# Tuning a nanobody against a Bacteroidota DUF5063 protein

The target was a DUF5063 domain-containing protein from unclassified Bacteroidota.

Target sequence: MENEQITQSKNVIDFFALVSEFCIYTNEVGNYSLNHILNFYQRILPMIYIKATFLPELNQEDVFAQTFMSDENFEEIMNEIRKKTNDVDFYYALENTLENEPGMVYSFAYDVALIYRYSKDFLNLFQQNLTTSKLSAIEYAKSTFISNWGKVLLRLQRNIHDNLYRTNLN

Starting nanobody, numbered sequentially rather than by an antibody scheme: QVQLVESGGGLVQAGGSLRLSCAASGFIFSLGLMAWYRQAPGKEREWVAAIDSSGSPTKYADSVKGRFTISRDNAKNTVYLQMNSLKPEDTAVYYCYVYNDDNYWGQGTQVTVSA

A model of the two together, with the target as the first chain:
């Protein structure tokens, strides 16, 4: 088992590159129209999802506390996105498809900011100059993908699809 | 720890009004999507109204549009539901809801609208 081969594997490097592009775009989201934003996310989010499925599950020690994005930074990103989504920020989705549960109302801006926070925390760990930090970043990304942001991404993607491909009756 | 406490429910005649309140704590209130849901006996819980952190925009289920108004007071960490022109079909337990990384619910307050 070669730890440096894991951190340099194609799937890990591709995931890193996609998450980096997502974060750069999202940090500048105020520069774009809502339609531009929806088109960008409809393309990049499925690619991130696919690469996340290929990330290995590692039994690595967790270093989460050192790299969490601050609540203030989260609020800033969320508010910039909300300025763009405005009246269409609320969306309806099922929390759990395996249970008989009612649908829930979510926020597009909140959910993008949530994925941005997970992405930024991964990047902060992965870009440290230590193989152990890179392995911890991969485990963090994979474990939180399984437990949380993977399903958040999928409900966002459905909402993006419905907004982009609904027929205008004019 | 997220806590939501509803108040203001009760018995009212058709055509009457009630105002529900939900006191919130344990999260950054200015970030939260706040909403009201309701559950009638034998039915699934359904969404009623939602409000963002700025107090605008708001969104309503078609069945309550024009009769119900959601509002929030960020200084008091409280969300309100003003219910006017109440109908017997509005009879339900009303739940305060917040989305903050996960879904959180209050314990609910009963609203009963008699004919």
């Amino acid at each position: 088992m070669e730890n440096e081969q894991i951190t340099q594997s194609k799937n890990v490097i591709d995931f890193f590159a996609l998450v980096s592009e997502f974060c750069i775009y999202t940090n500048e989201v105020g520069n774009y129209s809502l339609n531009h934003i929806l088109n960008f996310y409809q393309r990049i989010l499925p690619m991130i999802y696919i690469k996340a499925t290929f990330l290995p599950e590692l039994n690595q020690e967790d270093v989460f506390a050192q790299t969490f994005m601050s609540d203030e930074n989260f609020e800033e990103i969320m508010n910039e996105i909300r300025k763009k989504t405005n009246d269409v920020d609320f969306y309806y989705a099922l929390e759990n498809t395996l249970e008989n549960e009612p649908g829930m109302v979510y926020s597009f801006a909140y959910d993008v900011a949530l994925i941005y926070r997970y992405s930024k925390d991964f990047l902060n760990l992965f870009q440290q100059n230590l193989t152990t930090s890179k392995l911890s970043a991969i485990e963090y990304a994979k474990s939180t993908f399984i437990s949380n942001w993977g399903k958040v991404l999928l409900r966002l993607q459905r909402n993006i699809h419905d907004n982009l491909y609904r027929t205008n009756l004019n | 720890q997220v806590q939501l406490v509803e108040s203001g429910g009760g018995l009212v005649q058709a055509g009457g009004s009630l105002r529900l309140s939900c006191a919130a704590s344990g999260f950054i209130f200015s970030l939260g999507l706040m909403a009201w849901y309701r559950q009638a006996p034998g039915k699934e819980r359904e969404w009623v109204a939602a409000i963002d952190s700025s107090g605008s925009p708001t969104k309503y289920a078609d069945s309550v549009k024009g009769r119900f108004t959601i509002s929030r007071d960020n200084a008091k960490n409280t969300v309100y539901l003003q219910m006017n022109s109440l109908k017997p079909e509005d009879t339900a337990v009303y739940y305060c809801y917040v989305y903050n990384d996960d879904n959180y619910w209050g314990q609910g307050t009963q609203v009963t609208v008699s004919a």

All structures and binding outcomes here are computational predictions, and none has been measured.

## Trial 1: Y97→H and N103→Y

Both substitutions fell in the nanobody's CDR3. Y97 had rested against target M104 and hydrogen-bonded to the backbone of V105, while N103 had hydrogen-bonded to target E95.

The pair was predicted to impair binding and was dropped. The complex could not be modelled reliably, leaving no new contacts to interpret and no way to divide the blame.

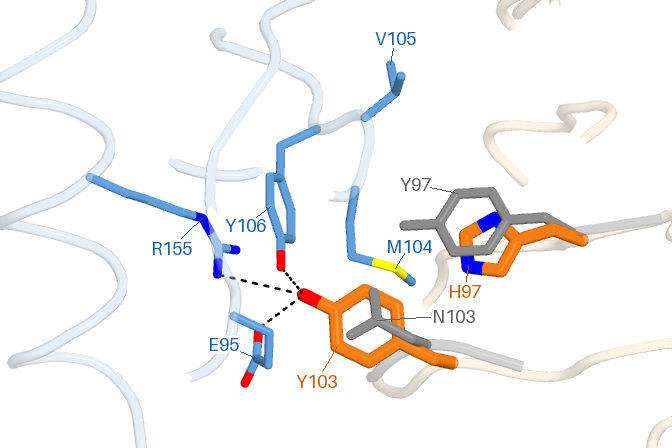
Y97→H and N103→Y near target E95, M104 and V105, with old side chains in gray, new ones in orange and target residues in blue. The close-ups each come from a single predicted structure, whose polar contacts are dashed; the text counts only contacts that most of the models share.

## Trial 2: Y99→D

Y99, also in CDR3, lay against target Y106, Y110 and D111, and formed hydrogen bonds with D111 and R155.

This variant was predicted to bind far worse, so tyrosine stayed. No dependable structure emerged, but aspartate plausibly gave up the ring's packing while bringing a negative charge toward target D111.

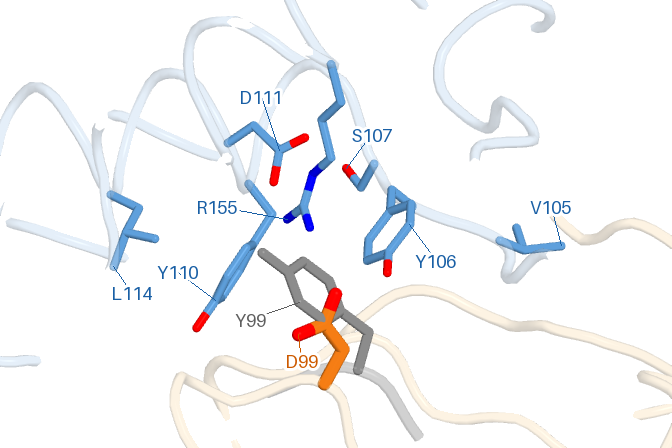
Y99→D among target Y106, Y110, D111 and R155.

## Trial 3: I28→T and D101→E

In CDR1, I28 touched target D71. In CDR3, D101 hydrogen-bonded to target Y110 through both its side chain and its backbone.

Together, the substitutions were predicted to improve binding, and both entered the best design so far. T28 offered D71 a hydrogen bond, which isoleucine's side chain cannot do. The longer E101 kept the backbone bond to Y110, reached target L114 and hydrogen-bonded to Y118 and N148. An unfavorable approach between binder D102 and target E95 also disappeared. Either substitution, or both, could explain the gain.

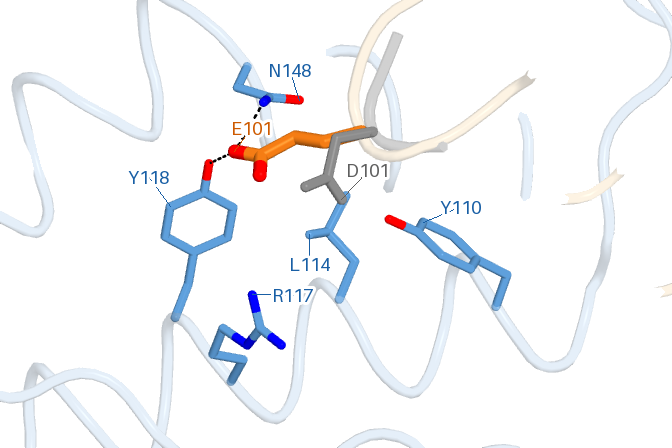
D101→E beside target Y110, L114, Y118 and N148.

## Trial 4: S54→D

S54, in CDR2, only grazed target R82.

Predicted binding was essentially unchanged, and serine was retained. D54 formed a salt bridge with R82, but like charges now sat close elsewhere: binder D52 near target D89, and binder D102 near target E95. These may have offset the benefit.

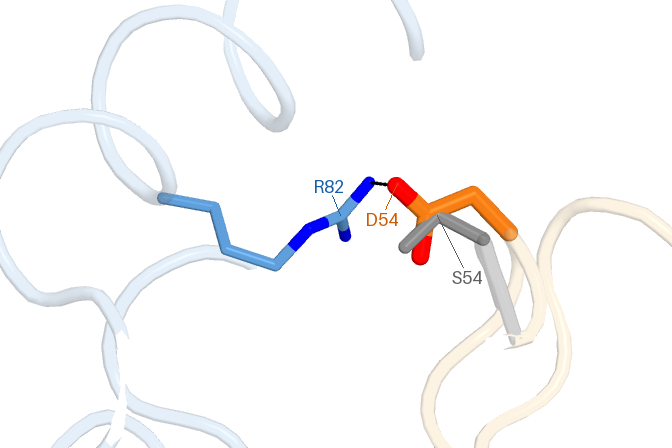
S54→D next to target R82.

## Trial 5: S30→R

S30, in CDR1, made only glancing contact with E75 and M78 on a target helix.

Arginine was predicted to stabilize the complex and was carried forward. It lay along E75 and formed salt bridges with target E72 and E75. A long, positive side chain probably exploited an acidic patch that serine could hardly reach.

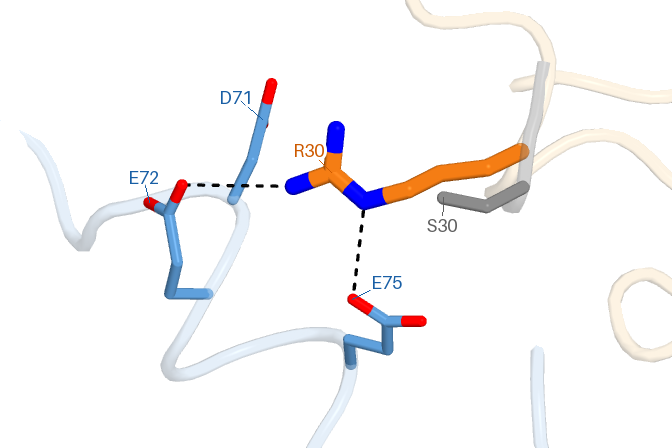
S30→R beside target D71, E72 and E75.

## Trial 6: Y97→R

In the best design so far, binder Y97 hydrogen-bonded to the backbone of V105 on a target strand.

The variant underperformed badly in silico and was discarded. R97 leaned on target M104 without making that bond, and binder E101 lost its backbone bond to target Y110. Tyrosine's rigid ring may position its hydroxyl in a way that neither flexible arginine nor the shorter histidine of trial 1 could match.

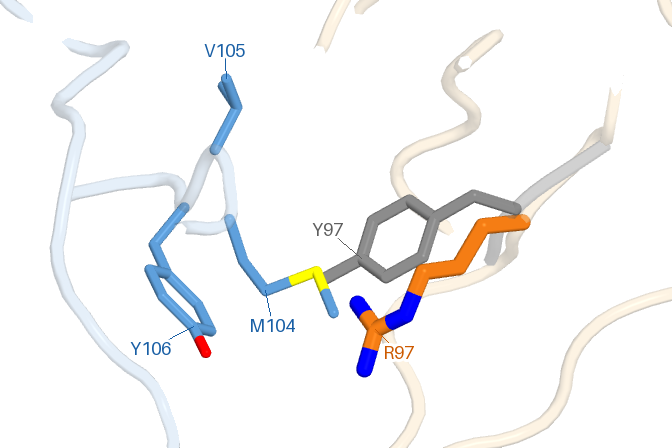
Y97→R against target M104, V105 and Y106.

## Trial 7: S53→R

At this stage, S53 in CDR2 just brushed target M78.

The substitution was expected to hurt considerably and was not kept. R53 packed against M78, but placed its positive charge near target R82, making repulsion a likely cause. Packing was also lost between binder T28 and target D71, and between binder L33 and target S107.

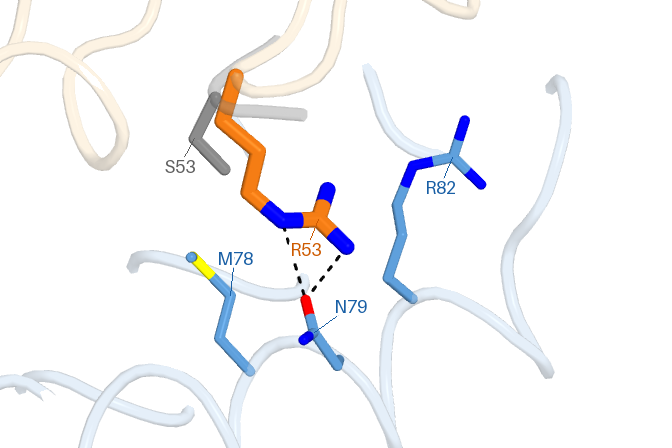
S53→R near target M78, N79 and R82.

## Trial 8: L31→F and D52→T

L31, in CDR1, nestled against target D71, F74 and E75. D52, in CDR2, touched target R82 and F90 and formed a salt bridge with R82.

The pair performed about as well in silico as the best design so far, and neither was adopted. F31 kept leucine's partners and added target Y110, while T52 kept the packing without the salt bridge. Binder T28 lost its hold on D71. Gains and losses may have cancelled, or each substitution may have mattered little.

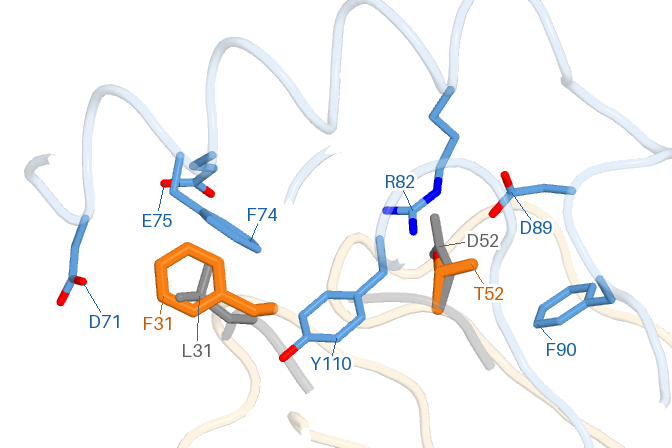
L31→F and D52→T with target D71, F74, E75, R82, F90 and Y110.

## Trial 9: L33→M

L33, in CDR1, sat against target F90, Y106 and S107.

Methionine was predicted to make little difference, so leucine remained. M33 touched the same residues, although binder Y97 lost its bond to the target V105 backbone. This spot seemed to accept either of these similarly sized hydrophobic side chains.

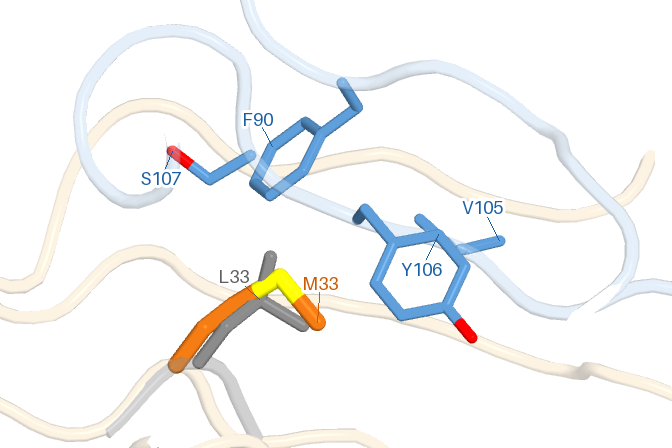
L33→M against target F90, Y106 and S107.

## Trial 10: D52→T and Y99→R

Binder D52 still paired with target R82 and touched F90. Binder Y99 still packed against target Y106, Y110 and D111, hydrogen-bonding to D111 and R155.

The combination was predicted to destabilize the complex and was set aside. T52 again gave up the salt bridge. R99 gained one with D111, but no longer packed against Y110 and came close to the like-charged R155. With opposite charges flanking it, position 99 may suit neutral tyrosine better than either aspartate or arginine, though this trial did not isolate R99.

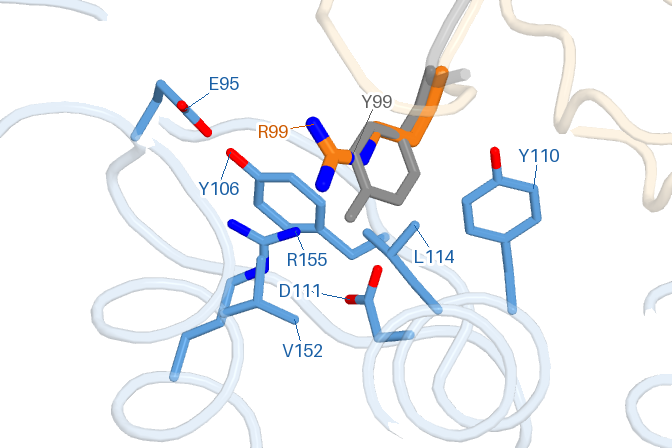
Y99→R among target Y106, Y110, D111 and R155.

## Trial 11: D52→S

This substitution again replaced the CDR2 aspartate that contacted target F90 and formed a salt bridge with R82.

The variant was predicted to bind far better and became the best design so far. S52 merely rested against R82. Elsewhere, binder Y37 gained a hydrogen bond to the backbone of target G103, and binder N103 settled against target Y106.

The local contacts did not explain so large a gain. Perhaps the small, neutral serine let the nanobody seat more comfortably. Threonine had also removed the charge without an evident benefit, but it is bulkier and was only tested alongside other substitutions.

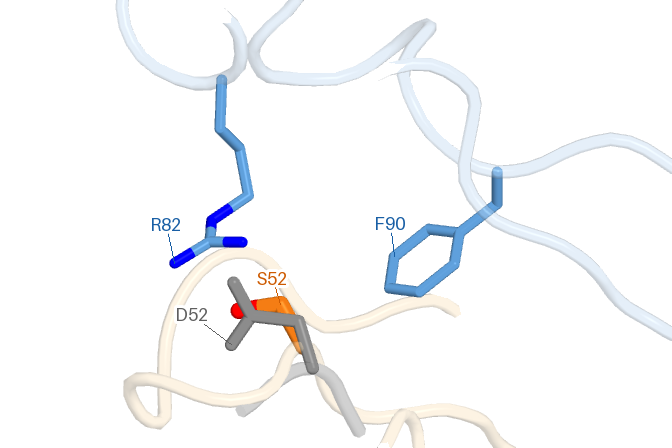
D52→S beside target R82 and F90.

## Trial 12: T28→F and A35→V

Both sites were in CDR1. T28 touched and hydrogen-bonded to target D71, while A35 scarcely reached target V105.

Binding was predicted to be much worse, and both substitutions were dropped. F28 spread across target D71, E72 and E75 without the hydrogen bond, and V35 pressed against V105. Binder Y37 and Y97 lost their bonds to the backbone of target G103 and V105, respectively. The ring may have suited the acidic patch poorly, or valine may have crowded the strand.

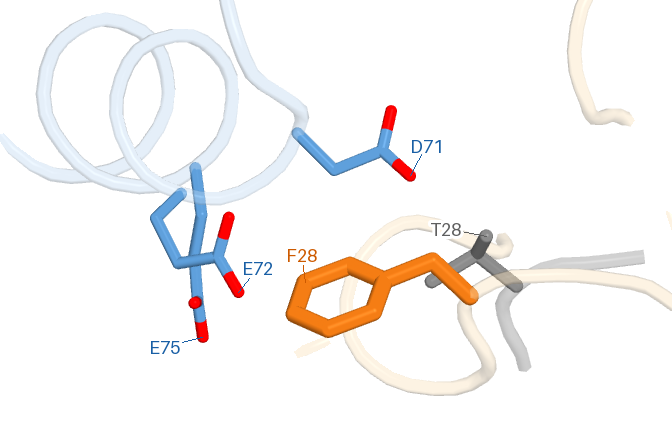
T28→F over target D71, E72 and E75.

## Trial 13: S56→Y and N103→K

S56, in CDR2, lightly touched target R82. Binder N103 packed against target M104 and Y106 and hydrogen-bonded to Y106.

This pair underperformed in silico and was left behind. Y56 still hardly engaged R82. K103 kept the packing and formed a salt bridge with target E95, but lost the bond to Y106. That may have been a poor trade, although the tyrosine could also have contributed.

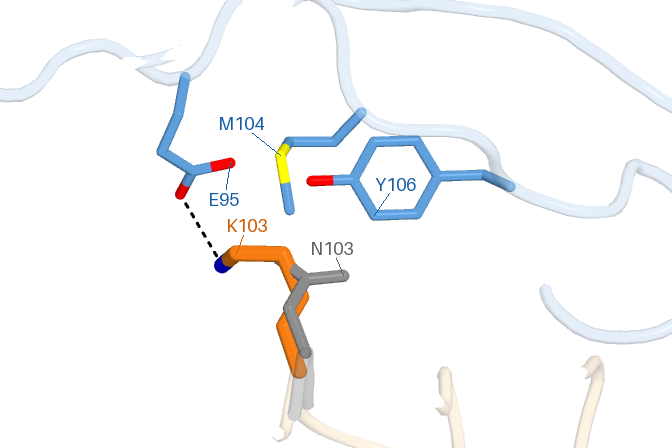
N103→K near target E95, M104 and Y106.

## Trial 14: S53→Q

By now, binder S53 hydrogen-bonded to target R82.

Glutamine was expected neither to help nor to hurt appreciably, and serine stayed. Q53 preserved the bond and added packing against target M78. Since a longer neutral residue was tolerated, arginine's trouble in trial 7 probably owed more to charge than to size.

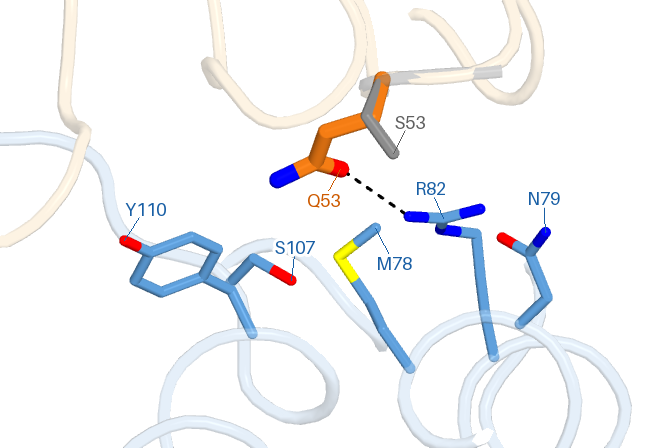
S53→Q near target M78, N79 and R82.

## Trial 15: L31→I

Binder L31 still lay against D71, F74 and E75 on the target helix.

Isoleucine was predicted to impair binding and was not adopted. I31 kept F74 and E75 but exchanged D71 for M78. Hydrogen bonds from binder Y37 to target G103 and from binder N103 to target Y106 disappeared. Branching nearer the backbone than in leucine or phenylalanine may have shifted how the nanobody sat.

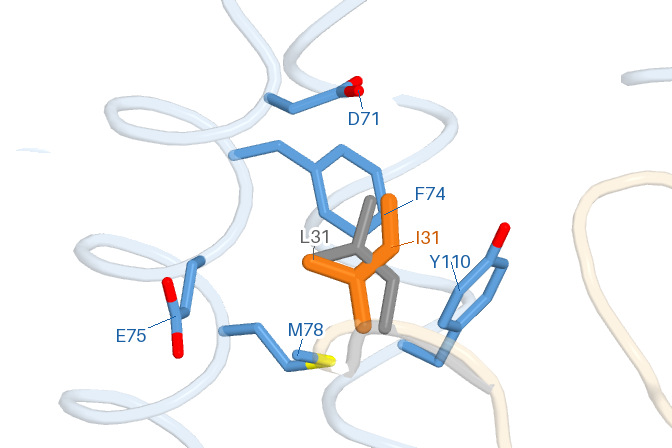
L31→I among target D71, F74, E75 and M78.

## The final design

The best design overall came from trial 11 and carried I28→T, S30→R, D52→S and D101→E. It was predicted to bind far better than the starting nanobody, with a confidently modelled interface.

Final sequence: QVQLVESGGGLVQAGGSLRLSCAASGFTFRLGLMAWYRQAPGKEREWVAAISSSGSPTKYADSVKGRFTISRDNAKNTVYLQMNSLKPEDTAVYYCYVYNEDNYWGQGTQVTVSA

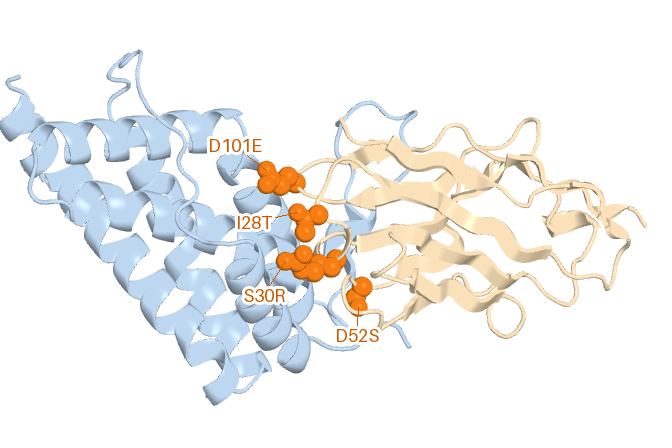
The final complex, with the target in pale blue, the nanobody in pale orange and side chains that differ from the start as orange spheres.

## What this target wants from a binder

The predictions favor keeping binder Y97 and Y99. Y97 joined framework Y37 in hydrogen-bonding to the target backbone around G103 and V105, while Y99 combined aromatic packing with bonds to target D111 and R155. Every variant replacing either CDR3 tyrosine was predicted to bind worse.

At the target's acidic D71, E72 and E75, they favor arginine at binder position 30, with a small hydrogen-bond donor at 28 and leucine rather than isoleucine at 31. Position 33 accepted leucine or methionine against target F90 and Y106. Glutamate at binder position 101 reached target L114 and, in the final model, formed a salt bridge with R117, though its benefit was never separated from that of T28.

Around target R82, the predictions favor neutral polar residues in CDR2, above all serine at 52, and argue against a positive charge at 53. They also caution against adding bulk at 28 and 35 together, or valuing a salt bridge for its own sake: the standout predicted gain came from a substitution that removed one.